# Minibinder substitutions against a tetratricopeptide repeat-containing protein

Target sequence: MIMDNFIKSLDSDHPPSPISIYLQALWYDAKGNWEQAHQLVQDIETAEGSLIHAYLHRKEGDIANAGYWYRRAGKLLPEISLKQEWENIVKAFLL

Starting binder: SVVDRAVEEVNKLVEVGEEEGVDEETIEKFKEVKSIVEEIKEEYEKAGEINEKIVSLANRALDVMDLVVFKPFSHELKDIFHRLYGLLLMIVQ

A model of the two together, with the target as the first chain:
Amino acid sequence: MIMDNFIKSLDSDHPPSPISIYLQALWYDAKGNWEQAHQLVQDIETAEGSLIHAYLHRKEGDIANAGYWYRRAGKLLPEISLKQEWENIVKAFLL
Amino acid sequence: SVVDRAVEEVNKLVEVGEEEGVDEETIEKFKEVKSIVEEIKEEYEKAGEINEKIVSLANRALDVMDLVVFKPFSHELKDIFHRLYGLLLMIVQ
Repeated sequence: MIMDNFIKSLDSDHPPSPISIYLQALWYDAKGNWEQAHQLVQDIETAEGSLIHAYLHRKEGDIANAGYWYRRAGKLLPEISLKQEWENIVKAFLL
Repeated sequence: SVVDRAVEEVNKLVEVGEEEGVDEETIEKFKEVKSIVEEIKEEYEKAGEINEKIVSLANRALDVMDLVVFKPFSHELKDIFHRLYGLLLMIVQ
């Protein structure tokens, strides 16, 4: 799946299938359903899950909590916009 | 300040942990972290800045937090724990 098709899928009521749980979380976040996105990743302990978890806490303004999860992902707190981070994460998972 | 926020969060960690009936071994670790954070607060009030003693204390608190075995904690308690952890990281960095 390419980025343009993923973005176009936001016009639908359901995420594309099959996609990873990580892409599902990013899809729900883009739909404005932060809680569903958070629920999908909150118990995932992989670097990938931790990165999305960190992004969600940064988006809600809980920077200290986000810092914990960025550390678990092996990343520093990003200096880019939330929109740019979202796009970068989606792009990485679509490759 | 980051120190004042850490005091606030560690108090919530103990209070919410006790309210949820978290096991005694875990509560003892939360209370140990609270004692260290109280020492951090005392030193911060005397020094007026983050110093080597405060960084050493924060690293000790992080070491204790690393020993906590996660059980089916509520998401509220997990958020408090992770936020406190992140505040201590800000102190040591």

All structures, and all gains or losses in binding, are computed rather than measured.

## Helix 4 and the target surface around D62 and A64

The starting binder is the first incumbent, the design to beat. The first candidate carries R83I and L89D. R83 forms a salt bridge with target D62, and L89 rests against target R71. This form is predicted to perform far worse than the incumbent. It has no reliable placement, perhaps because isoleucine cannot pair with D62.

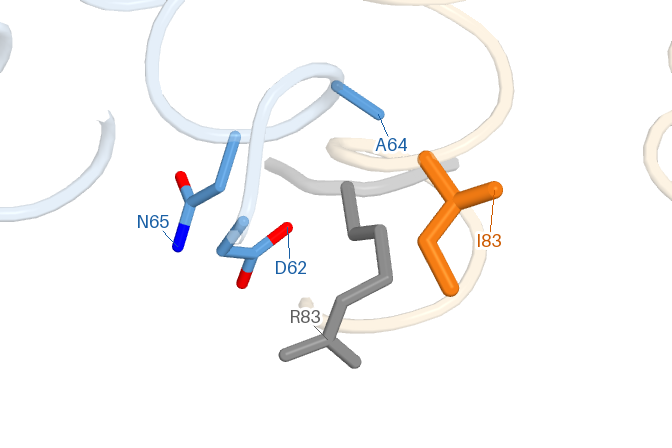
R83I near target D62, A64 and N65, with the old side chain gray, the new one orange and target residues blue. These views use one predicted model apiece and draw its polar contacts as dashes; the description keeps to bonds found in a majority of the models.

D79N and M90I alter a hydrogen bond to target N65 and a nonpolar contact with target I63 and A64. Following these substitutions, the target is expected to be bound far more weakly. The binder's position becomes uncertain; the lost charge or isoleucine's shorter reach could be responsible.

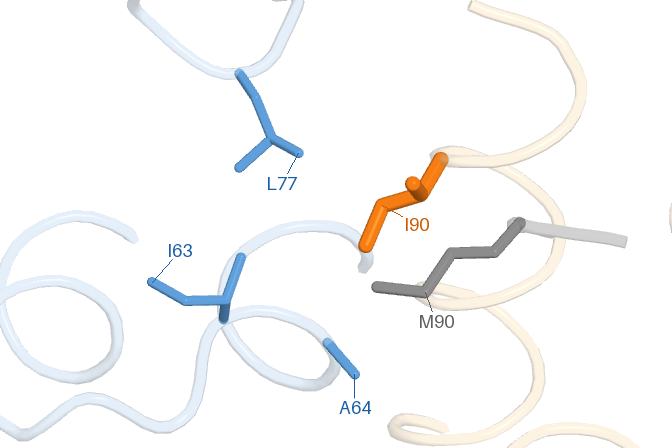
M90I with target I63, A64 and L77.

L87M and M90F change two residues that lie against target A64. Compared with the incumbent, they produce much looser predicted binding. No dependable complex emerges, suggesting that this patch needs the right shape as well as hydrophobicity.

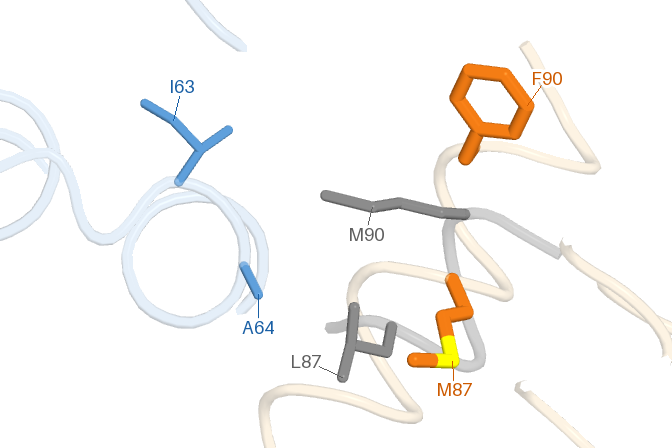
M90F and L87M beside target I63 and A64.

R83D and Y85F replace the partners of target D62 and Y68, respectively. The binder is now modelled to bind far less readily, with no settled orientation. Aspartate facing D62 plausibly turns attraction into repulsion.

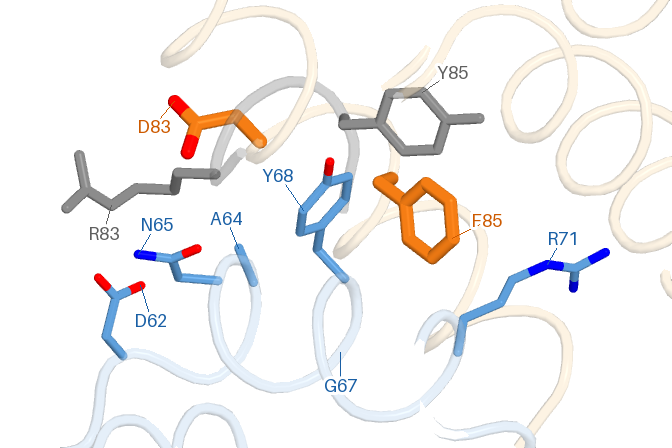
Y85F and R83D with target D62, A64, Y68 and R71.

R83M and L87E change the residues meeting target D62 and A64. This form is predicted to perform worse than the incumbent. The binder sits differently, and neither new residue keeps a lasting contact. Methionine cannot form the salt bridge, and glutamate probably suits a nonpolar patch poorly.

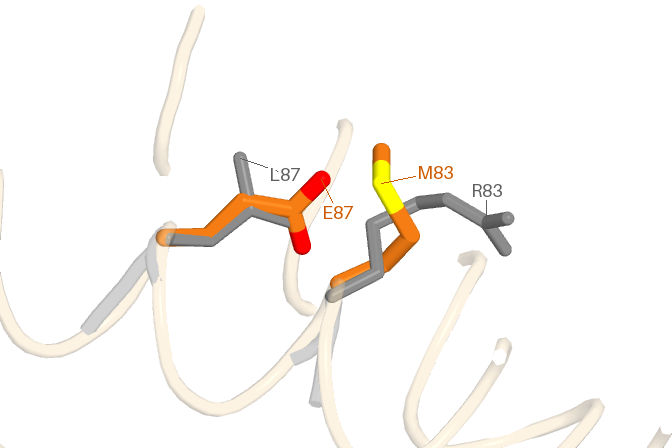
R83M and L87E, with the old binder overlaid on the new pose and no target residue near enough to draw.

## The histidines and the interface margins

Next come R5E and H75M. R5, in helix 1, only grazes target A64, while H75 hydrogen-bonds to target Q42. The target is expected to be bound far more weakly. The placement is unreliable, possibly because methionine cannot replace that polar contact.

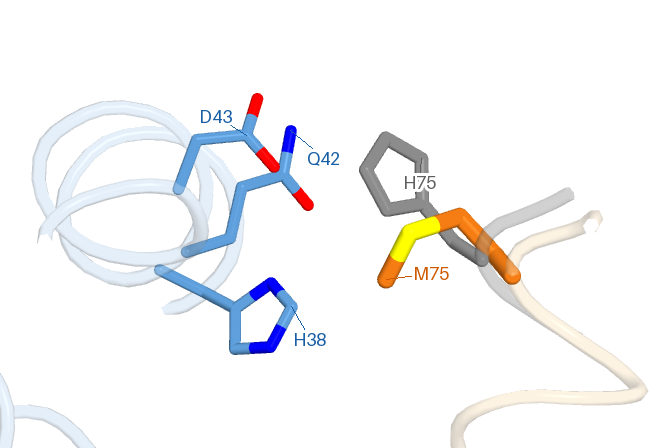
H75M near target H38, Q42 and D43.

H82F and M90W enlarge residues that sit against target Y68 and W69, and target I63 and A64, respectively. They produce much looser predicted binding. The complex is poorly defined, and crowding at either site is plausible.

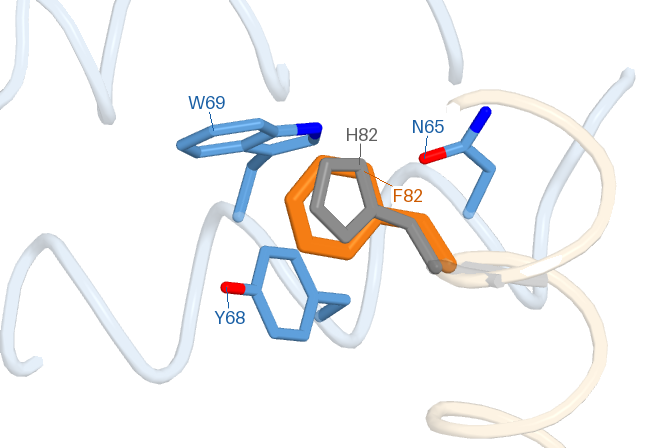
H82F, overlaid on the earlier pose, with target N65, Y68 and W69.

E8V changes a helix 1 residue with no persistent target contact, and Q93D changes the terminal residue, which brushes target R71. The binder is now modelled to bind more readily, and this candidate becomes the incumbent. D93 forms a salt bridge with R71, and binder V69 settles against target Y68. V8 remains out of contact. Charge pairing may help, though neither substitution is tested alone.

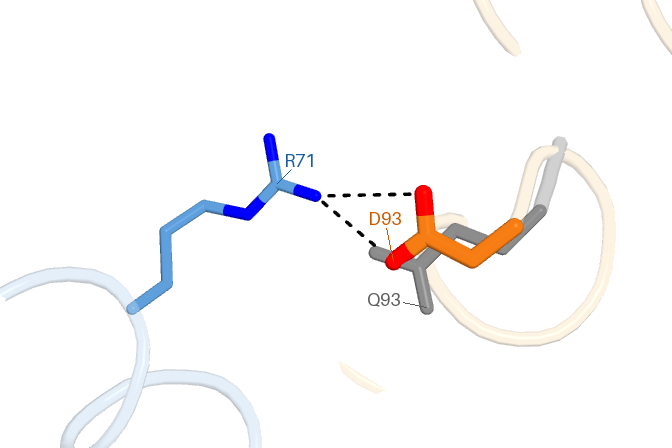
Q93D beside target R71.

K78R and G86D change the salt-bridge partner of target D43 and a glycine just reaching target A64. This form is predicted to perform far worse than the incumbent. It finds no convincing position. Arginine preserves the charge, so forcing aspartate into a glycine's space is the likelier problem.

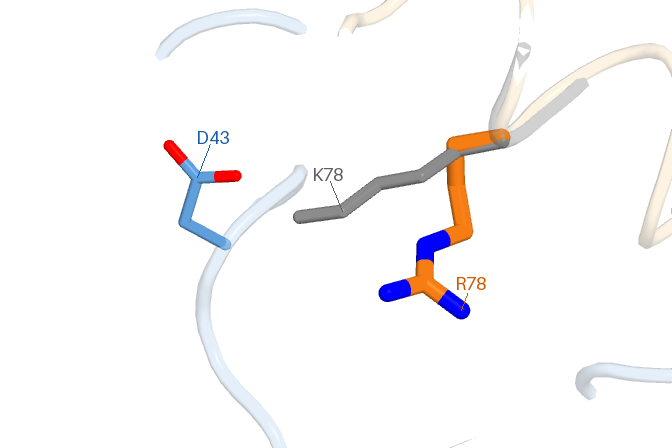
K78R, overlaid on the earlier pose, with target D43.

## The face around target N65 and Y68

D79L and Y85F alter the hydrogen bond to target N65 and the aromatic contact with target Y68. The target is expected to be bound far more weakly, and the geometry is uncertain. Both substitutions remove hydrogen-bonding groups, and either loss could matter.

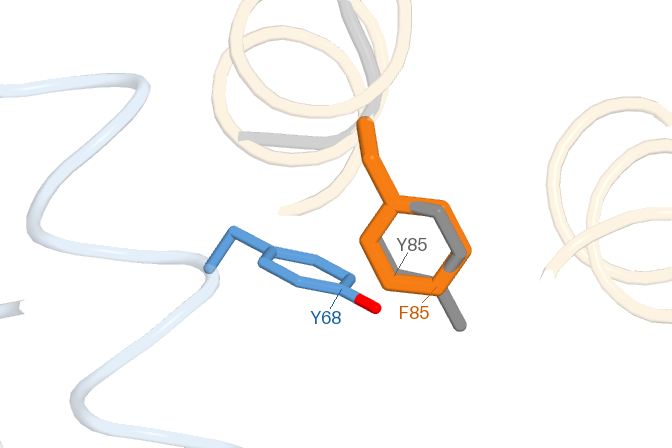
Y85F, overlaid on the earlier pose, with target Y68.

F70H changes a loop residue that skims target E45 and R72, while H82A trims the side chain against target Y68 and W69. Together they produce much tighter predicted binding, and both are carried forward. H70 still skims R72, and A82 touches Y68. Binder K78 trades its salt bridge with target D43 for one with E45, and now lies against Y68 and hydrogen-bonds to it. Alanine may make room for this arrangement, although F70H could also contribute.

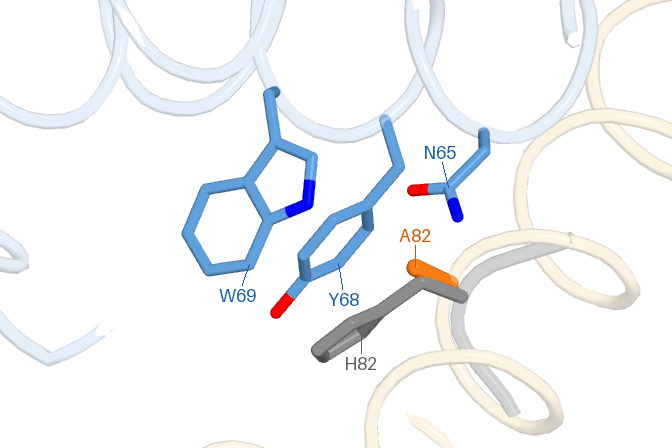
H82A with target N65, Y68 and W69.

H75E and A82H follow. In the incumbent, H75 touches target Q42 and hydrogen-bonds to target D43, and A82 meets Y68. The binder is now modelled to bind far less readily, without a trustworthy placement. Glutamate may repel D43, and the restored histidine may crowd Y68.

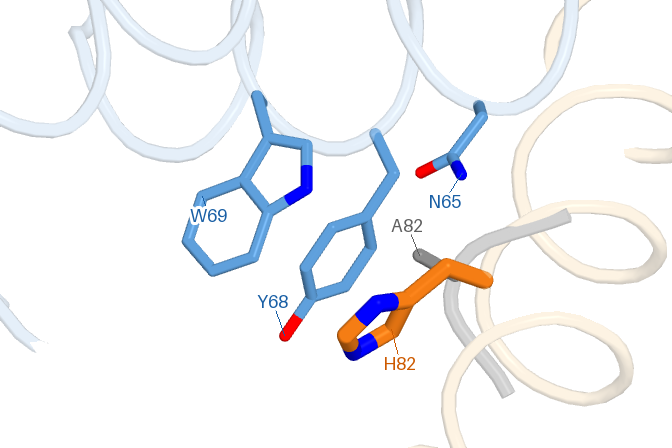
A82H with target N65, Y68 and W69.

V69I and H75Y enlarge the loop residue on target Y68 and the residue facing target Q42 and D43. This form is predicted to perform worse than the incumbent. Y75 keeps the histidine's contacts and I69 additionally reaches target R72, but binder K78 loses its hold on Y68. That loss may outweigh the added contact.

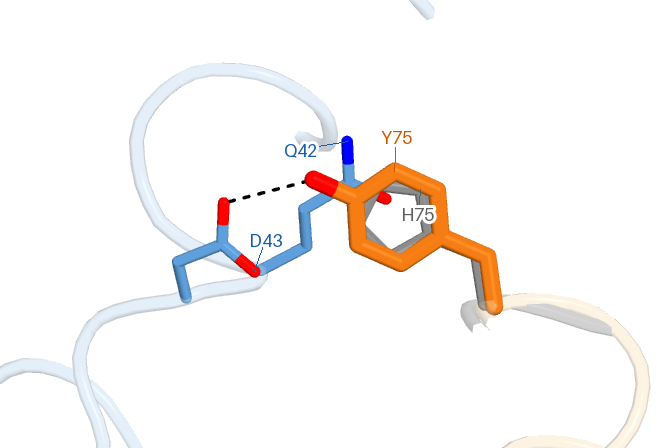
H75Y beside target Q42 and D43.

D79Q and Y85V again change the partners of target N65 and Y68. The target is expected to be bound far more weakly. No clear arrangement results; valine probably cannot cover the surface that the tyrosine ring does.

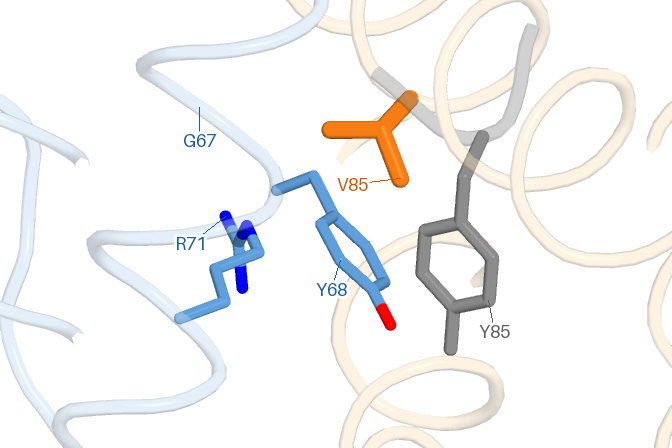
Y85V near target G67, Y68 and R71.

R5E is paired with Y85H, changing the marginal contact with target A64 and the ring against target Y68. They produce much looser predicted binding. E5 has no lasting contact, and H85 touches Y68 and target R71, while binder K78 disengages from Y68. That disengagement may contribute, but the contacts do not fully explain so large a drop.

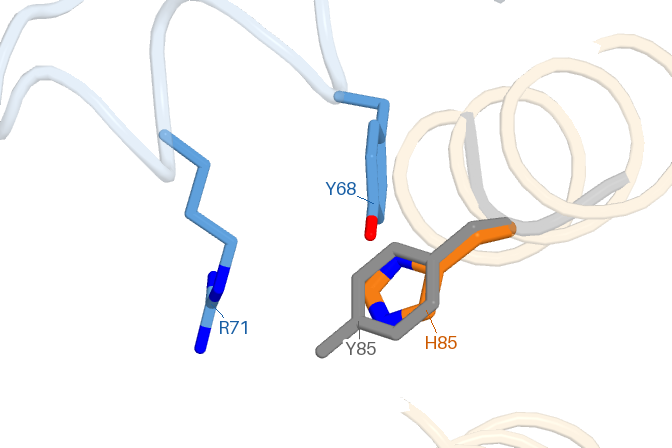
Y85H with target Y68 and R71.

A82D and Y85M replace two residues lying against target Y68. The binder is now modelled to bind far less readily, and its location is doubtful. Burying a charge beside the target's aromatic rings is probably costly, as losing the tyrosine may be.

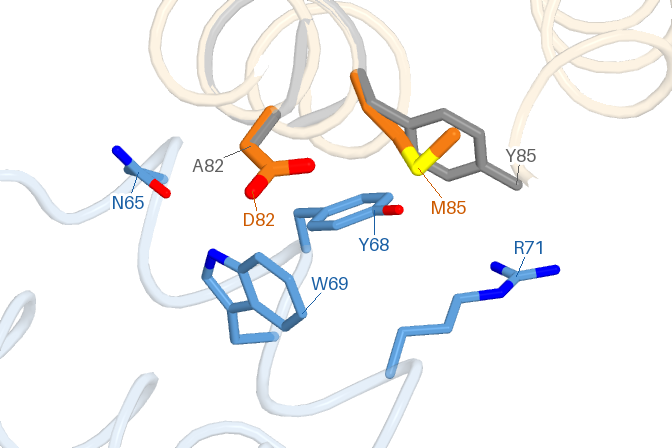
A82D and Y85M, overlaid on the earlier pose, with target N65, Y68, W69 and R71.

## Helix 3 and the approach to helix 4

I54V changes a helix 3 residue without a regular target contact, and H75S shortens the partner of target Q42 and D43. This form is predicted to perform worse than the incumbent. V54 stays out of contact, and S75 scarcely reaches Q42. Binder K78 leaves target E45 and Y68 for D43 and the Q42 backbone, while binder A82 gains target N65. Serine seems too short to maintain the previous arrangement.

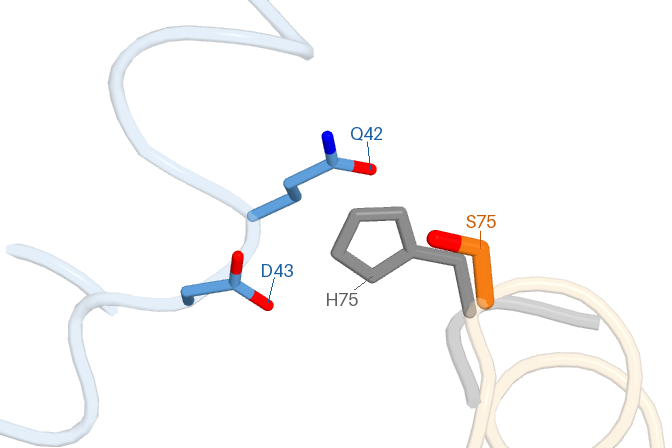
H75S beside target Q42 and D43.

V69E changes the loop residue against target Y68, and D93Q restores a terminal residue whose salt bridge to target R71 has by now lapsed. They produce tighter predicted binding, and this candidate becomes the incumbent. E69 keeps the Y68 contact, adds a hydrogen bond to it, and forms salt bridges with target R71 and R72. Binder D66 also pairs with R71, while Q93 stays out of contact. These gains plausibly outweigh K78 losing target E45, and the like charges now close together: binder K78 with target R72, and binder D79 with target D62.

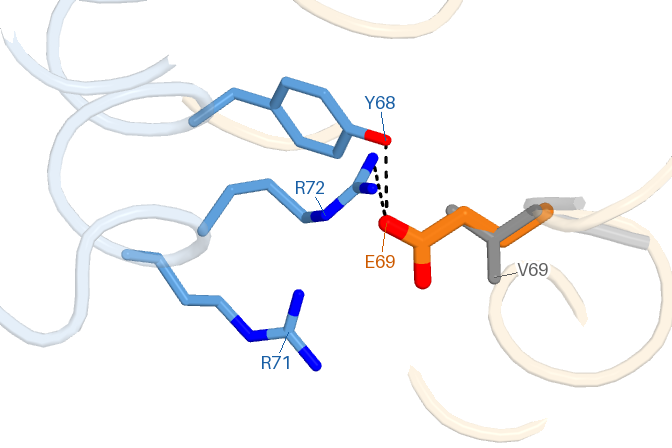
V69E with target Y68, R71 and R72.

## What the target wants

The best design overall retains E8V, V69E, F70H and H82A. It is predicted to bind far better than the start, with a confidently modelled interface.

Final binder: SVVDRAVVEVNKLVEVGEEEGVDEETIEKFKEVKSIVEEIKEEYEKAGEINEKIVSLANRALDVMDLVEHKPFSHELKDIFARLYGLLLMIVQ

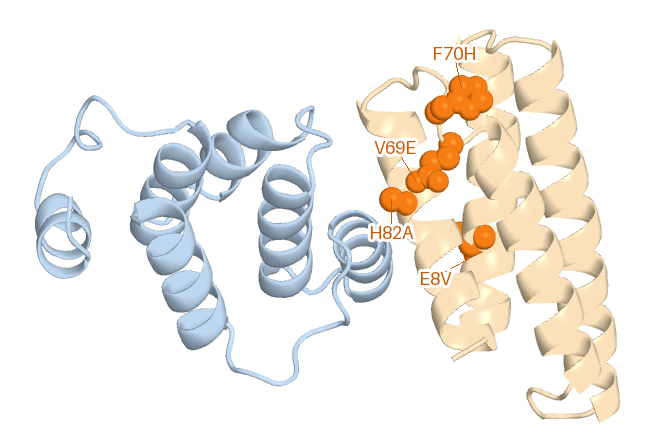
The final complex, with the target pale blue, the binder pale orange and side chains that differ from the start as orange spheres.

The predictions favor a binder built around target Y68, which is enclosed by binder E69, K78, F81, A82 and Y85. They prefer a small side chain at 82, tyrosine at 85 and a lysine at 78 that hydrogen-bonds to Y68. Acidic residues at 66 and 69 complement the target's R71 and R72 patch.

Elsewhere they favor keeping H75 against target Q42 and D43, D79 bonded to target N65, R83 paired with target D62, and nonpolar L87 and M90 over the target's I63 and A64 patch.

Substitutions were always paired, so individual preferences remain inferences. With that caveat, the predictions argue against acids at 75, 82, 83, 86 or 87, bulky rings at 82 or 90, replacing Y85, and changes that pull K78 away from target Y68.